# Design review: an antibody Fv against CcmA

The starting design is an antibody Fv that lies across the β-strands of the cell shape determination protein CcmA. All structures and binding outcomes here come from prediction, and none has been measured.

Target: MFKGGNGKAAGPANSPDRLNRIVEGTSIKGDVKTDSNFRLDGTLEGTLDSTGKLVIGTTGKIVGEIVCANADIEGEIQGNIKVDGLLMIKSTAKIVGNIVAGKIGIETGAKFEGNCNMSNAPVEVTNNFVKEVEAENEEELVY

Starting design: VH: EVQLQQSGAELVKPGASVKLSCTASGFTFKIYYMHWVKQRPEKGLEWIGRIDLRYGNTKYDPKFQDKATITADTSSNTAYLQLSSLTSEDTAVYYCAGGRTTSFQYWGQGTTLTVSS VL: DIQMTQSPASLSASVGETVTITCRASGNVYYSLAWYQQKQGKSPQLLVYNAKFLADGVPSRFSGSGSGTQYSLKINSLQPEDFGSYYCQHNNWEVATFGGGTKLEIK

Folding the sequences together gives this model.
């Protein structure tokens, strides 16, 4: 009998019941947009856009483009990756493509071939336009 | 659907400056980047630069760093391209284009700029 | 910075033929390559992103391929509405660069 680690008695957006997860064996062709944390253990060919944290498990694979706030990568990515904050490239990861991230951590054993730029970290400015656009964008529905 | 509406045609004298606009409507949350693209008559597309609408930072093709200034206004969902010290070489159609990723998914209708004495 | 060399610059073909347009990058662009179609008097429109994925509404007779520094756009069974100009583009989040374009004329 599975006991969800419901242990998040008061956990708000990050409780296990609210996590978007694609399990191993699932394959998606298309674009995914979400405003929540997202874990991929299956395969995606297309675009994954999350305003939260993305986790690509050891069996996860993406061919395409990724935009997210933070990411932990244990699986494979072929394509373009934009992470606003921290990108952690774990020891089992294999990435081929272009990366822009605020900060990057790389564990021993990870494989990366491509271009990487950390100069695109958010600039500290009082710019209401950016904040309003970001809020509107967070409500995007996948169509 | 996202729509990008650009300001009307401009006829200006050499040496002047001009400010072109591009207003987004519809599902604007599908746009993180607004790009500007130049196309001279019977020529190809030239990327000028872009602004990240979330953070306000800009990037330019080196050819346009001293020519172009890209800004945006959150209150009107409008991005701007300012071109300075105009010459006949600036006569072109200027497009805005937007997207969430590296591709330009949405394009404005273009603004014709004519620089003539 | 990456430069994109697109060939051929112009191409004439008959309806029903299959044509291929190529784009060579001065360095590895790691699939960060798009294709656009521009019909005369109109804005460009996205055809292919990330080297091989068709944009919404693009007919399946279009396909993109390639890796490294060499990428291609293939148009099977040309239709009258396919004439116009085609551009490849690399964009690595920092800088975007268009190829020189290919004008496709239908006989």
């Amino acid at each position: 009998m599975f006991k969800g680690g419901n242990g998040k008695a008061a956990g708000p957006a990050n409780s296990p019941d609210r996590l978007n997860r694609i399990v191993e064996g699932t394959s998606i062709k298309g674009d995914v947009k979400t405003d929540s944390n997202f874990r991929l253990d299956g395969t995606l060919e297309g675009t994954l856009d999350s305003t939260g944290k993305l986790v690509i498990g050891t069996t996860g694979k993406i061919v395409g483009e990724i935009v997210c706030a933070n990411a932990d990568i244990e699986g494979e990515i072929q394509g373009n990756i934009k992470v606003d904050g921290l990108l952690m490239i774990k020891s089992t990861a294999k990435i081929v493509g272009n990366i822009v991230a605020g900060k990057i951590g790389i564990e021993t054993g990870a494989k990366f071939e491509g271009n990487c730029n950390m100069s695109n970290a958010p600039v500290e400015v009082t710019n209401n336009f950016v904040k309003e656009v970001e809020a509107e964008n967070e409500e995007e529905l996948v169509y | 659907e996202v729509q990008l509406q650009q300001s009307g045609a401009e006829l200006v004298k050499p040496g002047a400056s001009v400010k072109l606009s591009c207003t987004a409507s519809g599902f604007t949350f599908k746009i993180y980047y607004m790009h500007w693209v130049k196309q001279r008559p019977e020529k190809g597309l030239e990327w000028i630069g872009r602004i990240d609408l979330r953070y306000g930072n800009t990037k330019y093709d080196p050819k346009f760093q001293d020519k172009a200034t890209i800004t945006a206004d959150t209150s009107s969902n409008t991005a701007y391209l300012q071109l300075s010290s105009l010459t006949s070489e600036d006569t072109a159609v200027y497009y805005c284009a937007g997207g969430r990723t590296t591709s330009f998914q949405y394009w404005g209708q273009g603004t014709t700029l004519t620089v003539s004495s | 910075d990456i430069q994109m060399t697109q060939s051929p610059a112009s191409l004439s073909a008959s309806v029903g033929e299959t044509v291929t347009i190529t784009c060579r990058a001065s360095g590895n662009v790691y699939y960060s390559l798009a294709w656009y179609q521009q019909k005369q008097g109109k804005s460009p429109q996205l055809l292919v992103y990330n080297a091989k994925f068709l944009a919404d509404g693009v007919p399946s007779r279009f396909s993109g391929s390639g890796s490294g520094t060499q990428y291609s756009l293939k148009i099977n069974s040309l239709q009258p509405e396919d004439f116009g100009s085609y551009y490849c583009q690399h964009n690595n989040w920092e800088v975007a660069t268009f190829g020189g374009g290919t004008k496709l004329e239908i006989k």

HC and LC denote the binder's heavy and light chains, each numbered sequentially. At the centre, HC Thr101 and Thr102 hydrogen-bond to target Glu65, and LC Ser32 to target Asn80 and Asn98. Around them, LC Tyr30, Phe53 and Trp93 rest on the strands, while HC Arg54 and Arg100 form salt bridges with target Asp84 and Asp49, respectively.

## 1. HC Phe29Ile, LC Tyr30Asn and LC Ser32Gly

For this mutant, predicted affinity falls relative to the starting design. LC Tyr30 covers target Val96, Gly97, Glu113 and Gly114, whereas asparagine reaches only Gly97. Glycine at LC 32 gives up the hydrogen bonds to target Asn80 and Asn98. Either loss could matter, and the pose also moves. HC 29 has no stable target contact in either form.

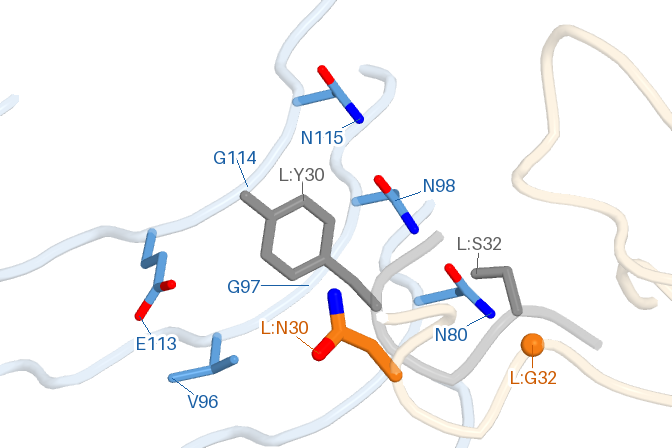
LC Tyr30Asn and Ser32Gly, with old side chains in gray, new ones in orange and target residues, including Asn80, Val96 and Asn98, in blue. In every panel, a dashed line is a polar contact in that particular model; the description keeps to bonds found in a majority of the models.

## 2. HC Phe29Gln

The predicted outcome of HC Phe29Gln is essentially no change in affinity. Neither side chain engages the target steadily, which may explain the tolerance. A shift in pose brings LC Asn92 against target Asn98 without evident benefit, so the starting design stays.

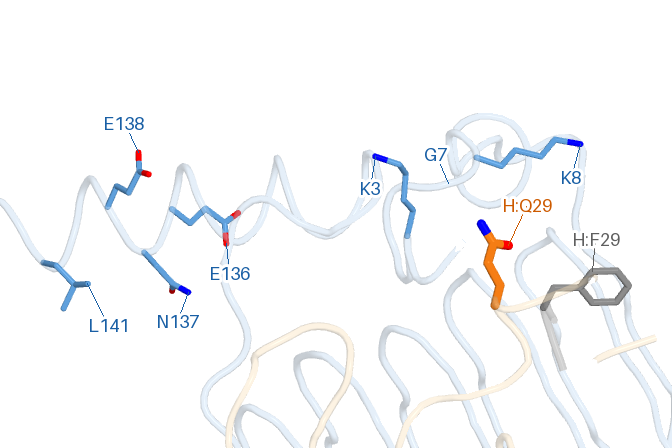
HC Phe29Gln, shown with target Lys3, Lys8, Glu136 and Glu138.

## 3. HC Phe29Gly, HC Tyr32Phe and LC Tyr30Arg

Compared with the starting design, this mutant is predicted to bind worse. LC Arg30 gains a salt bridge to target Glu113 but leaves Gly97, and the LC Val29 backbone loses its hydrogen bond to target Asn98. As the pose changes, HC 32 moves from target Val67 to Lys82, while HC 29 remains out of contact. The added charge pair apparently cannot offset the other changes.

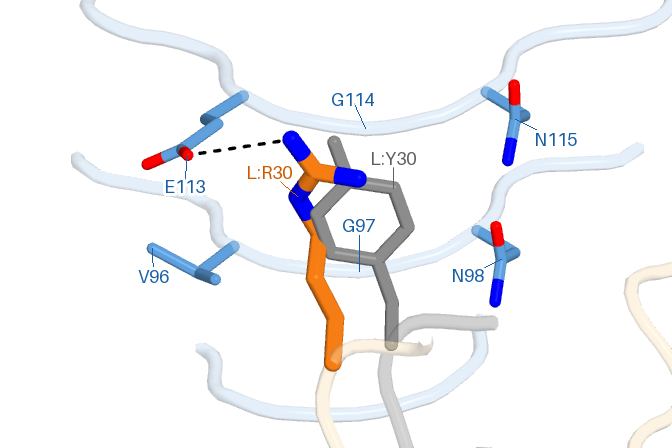
LC Tyr30Arg beside target Val96, Gly97, Glu113 and Gly114.

## 4. HC Arg54Gly, HC Tyr55Leu, HC Arg100Asn and LC Tyr49Leu

Relative to the starting design, these replacements make the Fv a poorer predicted binder. The salt bridges to target Asp84 and Asp49 disappear, although HC Asn100 hydrogen-bonds to the latter. LC 49 loses its hydrogen bond to target Asp31, and HC 55 trades target Pro122 for Asn120. Removing two charge pairs is a plausible cost, but four replacements and an altered pose leave the cause open.

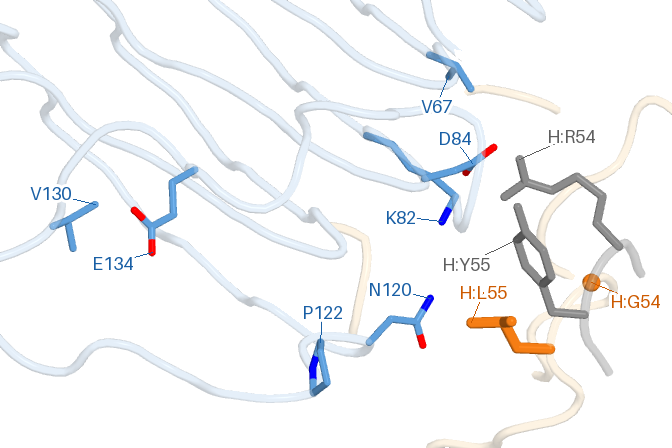
HC Tyr55Leu and Arg54Gly with target Lys82, Asp84, Asn120 and Pro122.

## 5. HC Asp52Glu

Following HC Asp52Glu, the modelled complex shows improved binding. Aspartate has no stable partner on the target, while glutamate, one methylene longer, forms a salt bridge with target Lys82. That reach probably outweighs the approach to negatively charged target Asp84. The adjusted pose also separates HC Arg54 from the like charge of target Lys82. This mutant becomes the best design so far.

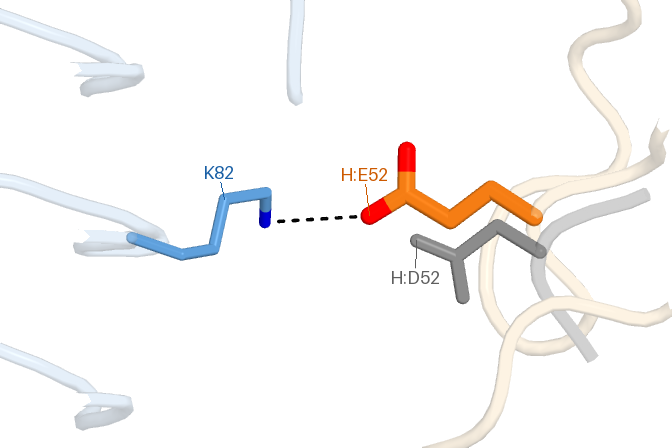
HC Asp52Glu and target Lys82.

## 6. LC Phe53Tyr

Modelled here is LC Phe53Tyr, and it appears to impair binding severely. Phenylalanine lies against target Glu45, Val63 and Gly64, but tyrosine keeps only Glu45. HC Arg100 also loses a hydrogen bond to the backbone of target Ser50. The added hydroxyl may be hard to accommodate against the nonpolar surface at target Val63.

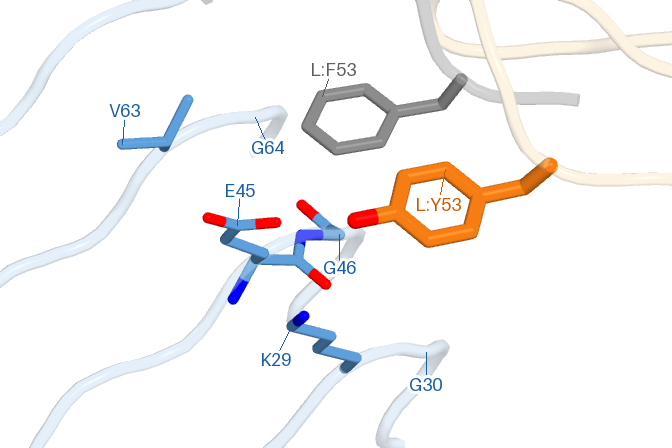
LC Phe53Tyr near target Glu45, Val63 and Gly64.

## 7. LC Tyr30Asn

With LC Tyr30Asn alone, predicted affinity falls relative to the best design so far. The ring spans target Val96, Gly97, Glu113, Gly114 and Asn115, and asparagine again retains only Gly97. Now separated from its companions in the first mutant, the replacement suggests that this patch needs a broad side chain to cover it.

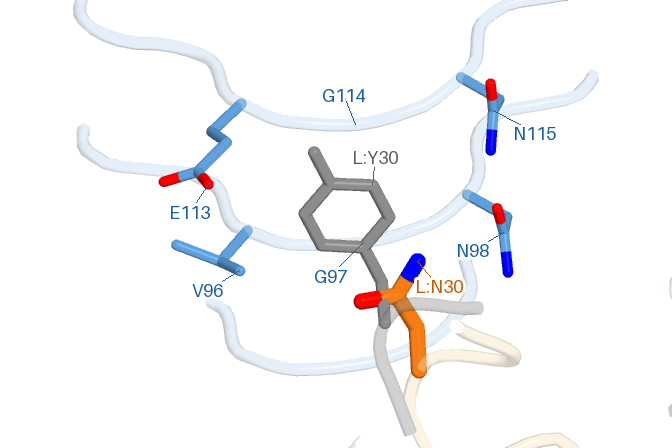
LC Tyr30Asn with target Val96, Gly97 and Glu113 through Asn115.

## 8. HC Ile31Leu, LC Trp93Phe and LC Glu94Gln

For these three replacements, the prediction is a gain of affinity. LC Phe93 keeps the tryptophan's contacts with target Asn80, Ile81, Lys82 and Val100 and adds Asn98 and Ile99, so the smaller ring may fit more closely. LC 94 stays against target Asn117, and HC 31 stays off the interface.

In the new pose, HC Thr102 switches its hydrogen bond from target Glu65 to Asn80, which LC Ser32 also engages. No single replacement can take the credit, and all three are carried forward.

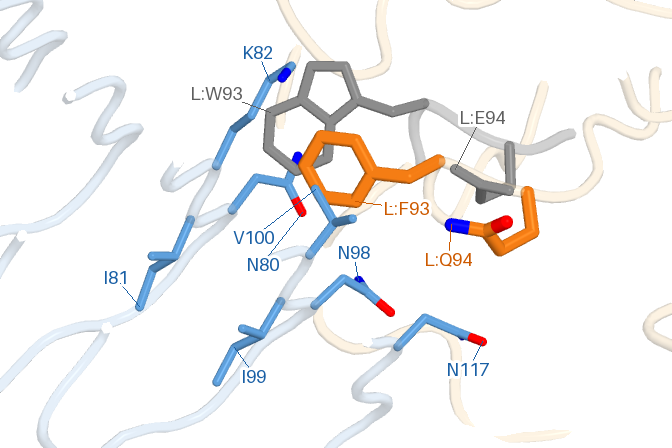
LC Trp93Phe and Glu94Gln with target Asn80, Lys82, Ile99, Val100 and Asn117.

## 9. HC Thr101Val, HC Gln105Arg, LC Tyr31Lys and LC Phe53Leu

Set against the best design so far, this mutant has better computed binding. HC Val101 gives up threonine's hydrogen bond but nestles against target Glu65, Val67 and Asn80. HC 105, previously out of contact, forms a salt bridge with target Glu65, which also gains hydrogen bonds from HC Thr102 and the HC Ser103 backbone.

LC Lys31 keeps the contact with target Gln78, while LC Leu53 retains only target Val63. The richer network around target Glu65 is a likely source of the gain, though it is not tested separately. All four replacements are kept.

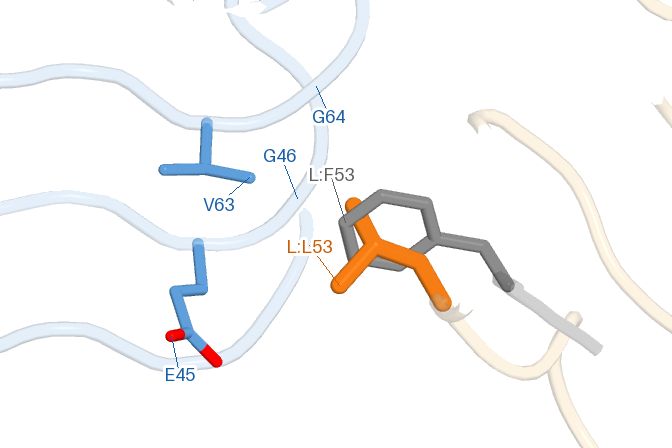
LC Phe53Leu beside target Glu45, Gly46, Val63 and Gly64.

## 10. HC Tyr33Arg, HC Glu52Thr, HC Ser103His and LC Ser32Asp

Relative to the best design so far, this set makes a far poorer predicted binder. The mutant cannot be placed reliably on the target, so its contacts are unknown. Beforehand, HC Tyr33 and Glu52 engage target Lys82, HC Ser103 bonds to target Glu65, and LC Ser32 bonds to target Asn80 and Asn98. Disturbing all three sites together may be too much for the interface.

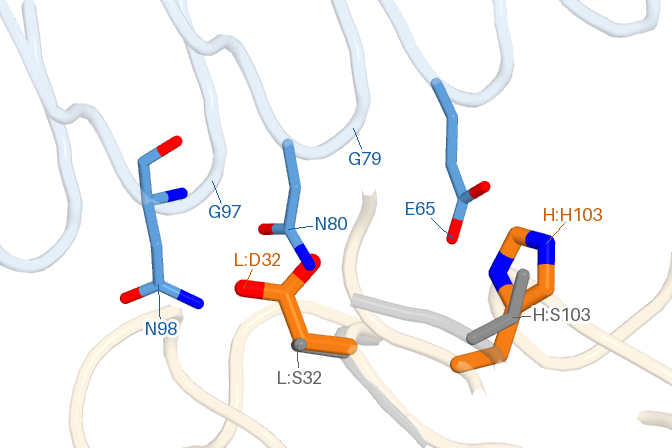
LC Ser32Asp and HC Ser103His, with the mutant laid onto the earlier design's pose, near target Glu65, Asn80 and Asn98.

## 11. HC Arg54Lys, HC Asn57Asp, LC Val29Ile and LC Ala96Val

After these replacements, the complex shows about the same predicted binding. HC Lys54 preserves the salt bridge to target Asp84, suggesting that either positive side chain serves. The rest are peripheral: HC 57 loses a glancing contact with target Asn120, LC 29 still only grazes target Asn98, and LC 96 has no lasting contact. The set is not adopted.

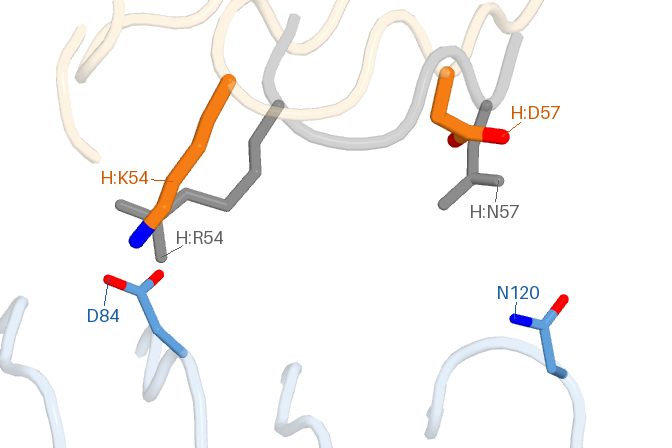
HC Arg54Lys and Asn57Asp with target Asp84 and Asn120.

## 12. HC Asn57Gln, LC Tyr30Ser and LC Asn91Arg

When modelled, this combination appears to weaken binding. LC Ser30 merely brushes target Glu113, where tyrosine covers Val96, Glu113 and Gly114. HC 57 remains marginal. LC Arg91 adds a salt bridge to target Glu65 and LC Asn28 a hydrogen bond to target Glu113, but these seem not to repay the loss of the ring.

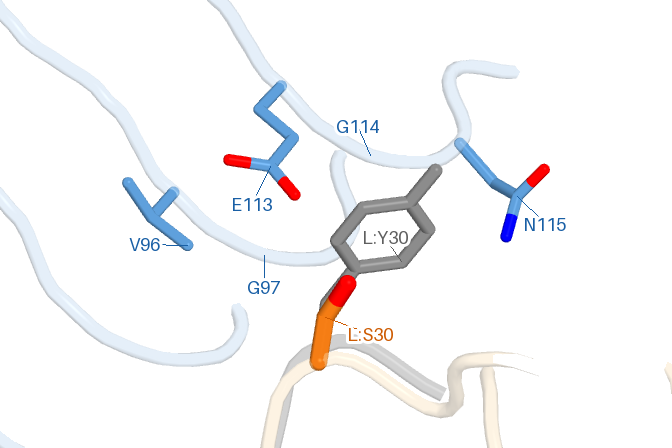
LC Tyr30Ser near target Val96, Glu113 and Gly114.

## 13. HC Tyr33Asn, HC Val101Ile and LC Leu53Ile

For this mutant, expected affinity drops below that of the best design so far. HC 33 no longer rests on target Lys82, and HC 101 exchanges target Val67 for Ile81. LC Ile53 adds target Glu45 and Gly46 to its contact with Val63. Meanwhile the pose moves, and target Glu65 loses its links to HC Arg105 and the HC Ser103 backbone. Extra bulk at HC 101 may displace that loop, though the other replacements could contribute.

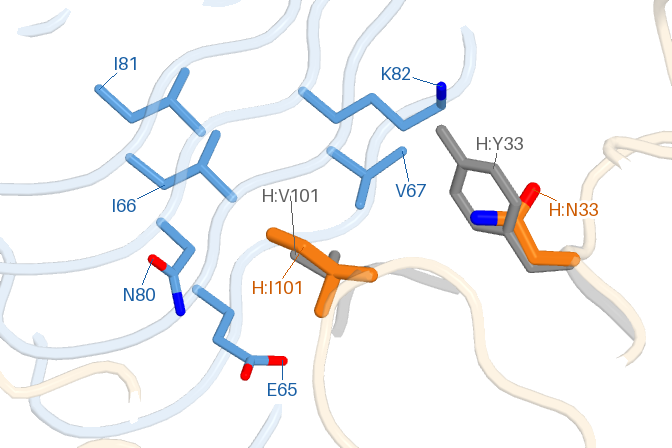
HC Val101Ile and Tyr33Asn, with the old binder laid onto the new pose, near target Glu65, Val67, Ile81 and Lys82.

## 14. LC Leu53Arg

The predicted result of LC Leu53Arg is a large loss of affinity. Arginine leaves target Val63 for Gly30 and Gly46 and finds no salt bridge. As the Fv repositions, HC Ser103 loses its hydrogen bonds to target Glu65, and HC Val101 parts from target Asn80. As with tyrosine, a polar tip seems ill suited to this site.

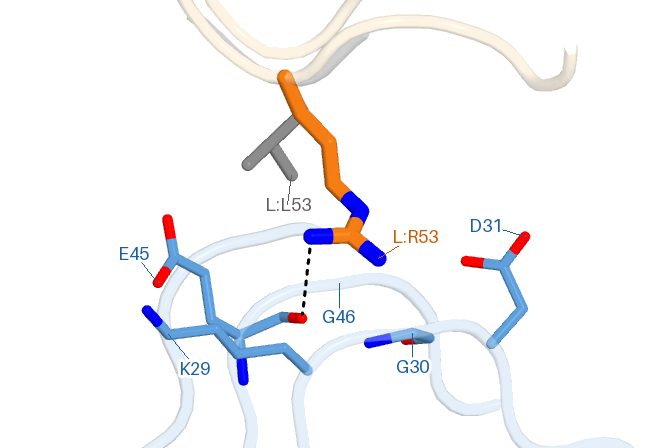
LC Leu53Arg, with the old binder laid onto the new pose, near target Gly30, Glu45 and Gly46.

## The final design

The best design overall is mutant 9, which carries HC Ile31Leu, Asp52Glu, Thr101Val and Gln105Arg with LC Tyr31Lys, Phe53Leu, Trp93Phe and Glu94Gln. It is predicted to bind far better than the start, and its interface is modelled with confidence.

Final design: VH: EVQLQQSGAELVKPGASVKLSCTASGFTFKLYYMHWVKQRPEKGLEWIGRIELRYGNTKYDPKFQDKATITADTSSNTAYLQLSSLTSEDTAVYYCAGGRVTSFRYWGQGTTLTVSS VL: DIQMTQSPASLSASVGETVTITCRASGNVYKSLAWYQQKQGKSPQLLVYNAKLLADGVPSRFSGSGSGTQYSLKINSLQPEDFGSYYCQHNNFQVATFGGGTKLEIK

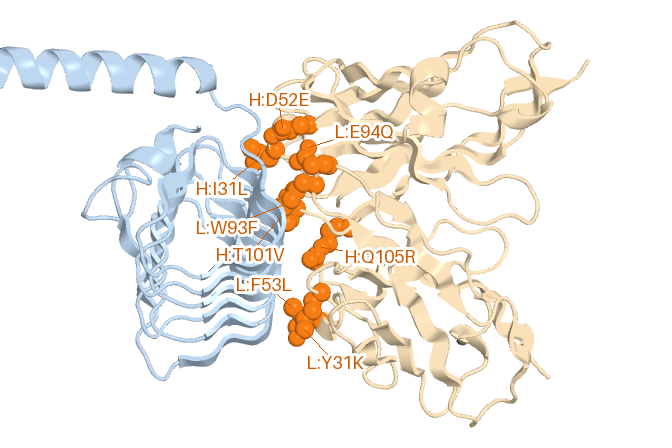
The whole final complex, with the target in pale blue, the binder in pale orange and side chains that differ from the start as orange spheres.

## What CcmA wants from a binder

The predictions favor matching the target's exposed charges. The clearest case is glutamate at HC 52, long enough to reach target Lys82. Positive side chains at HC 54 and 100 pair with target Asp84 and Asp49. Around target Glu65, the favored arrangement is HC Val101, Thr102, Ser103 and Arg105, with LC Ser32 bonding to target Asn80 and Asn98 nearby. Apart from HC 52, these preferences rest on combined replacements.

The predictions also favor three packing residues: tyrosine at LC 30 over target Val96 and Gly114, leucine or phenylalanine at LC 53 against target Val63, and, less directly tested, phenylalanine at LC 93 by target Ile81 and Val100. They argue against small polar residues at LC 30, a hydroxyl or positive charge at LC 53, and combinations that add a salt bridge at the expense of the LC 30 ring or loosen the network around target Glu65.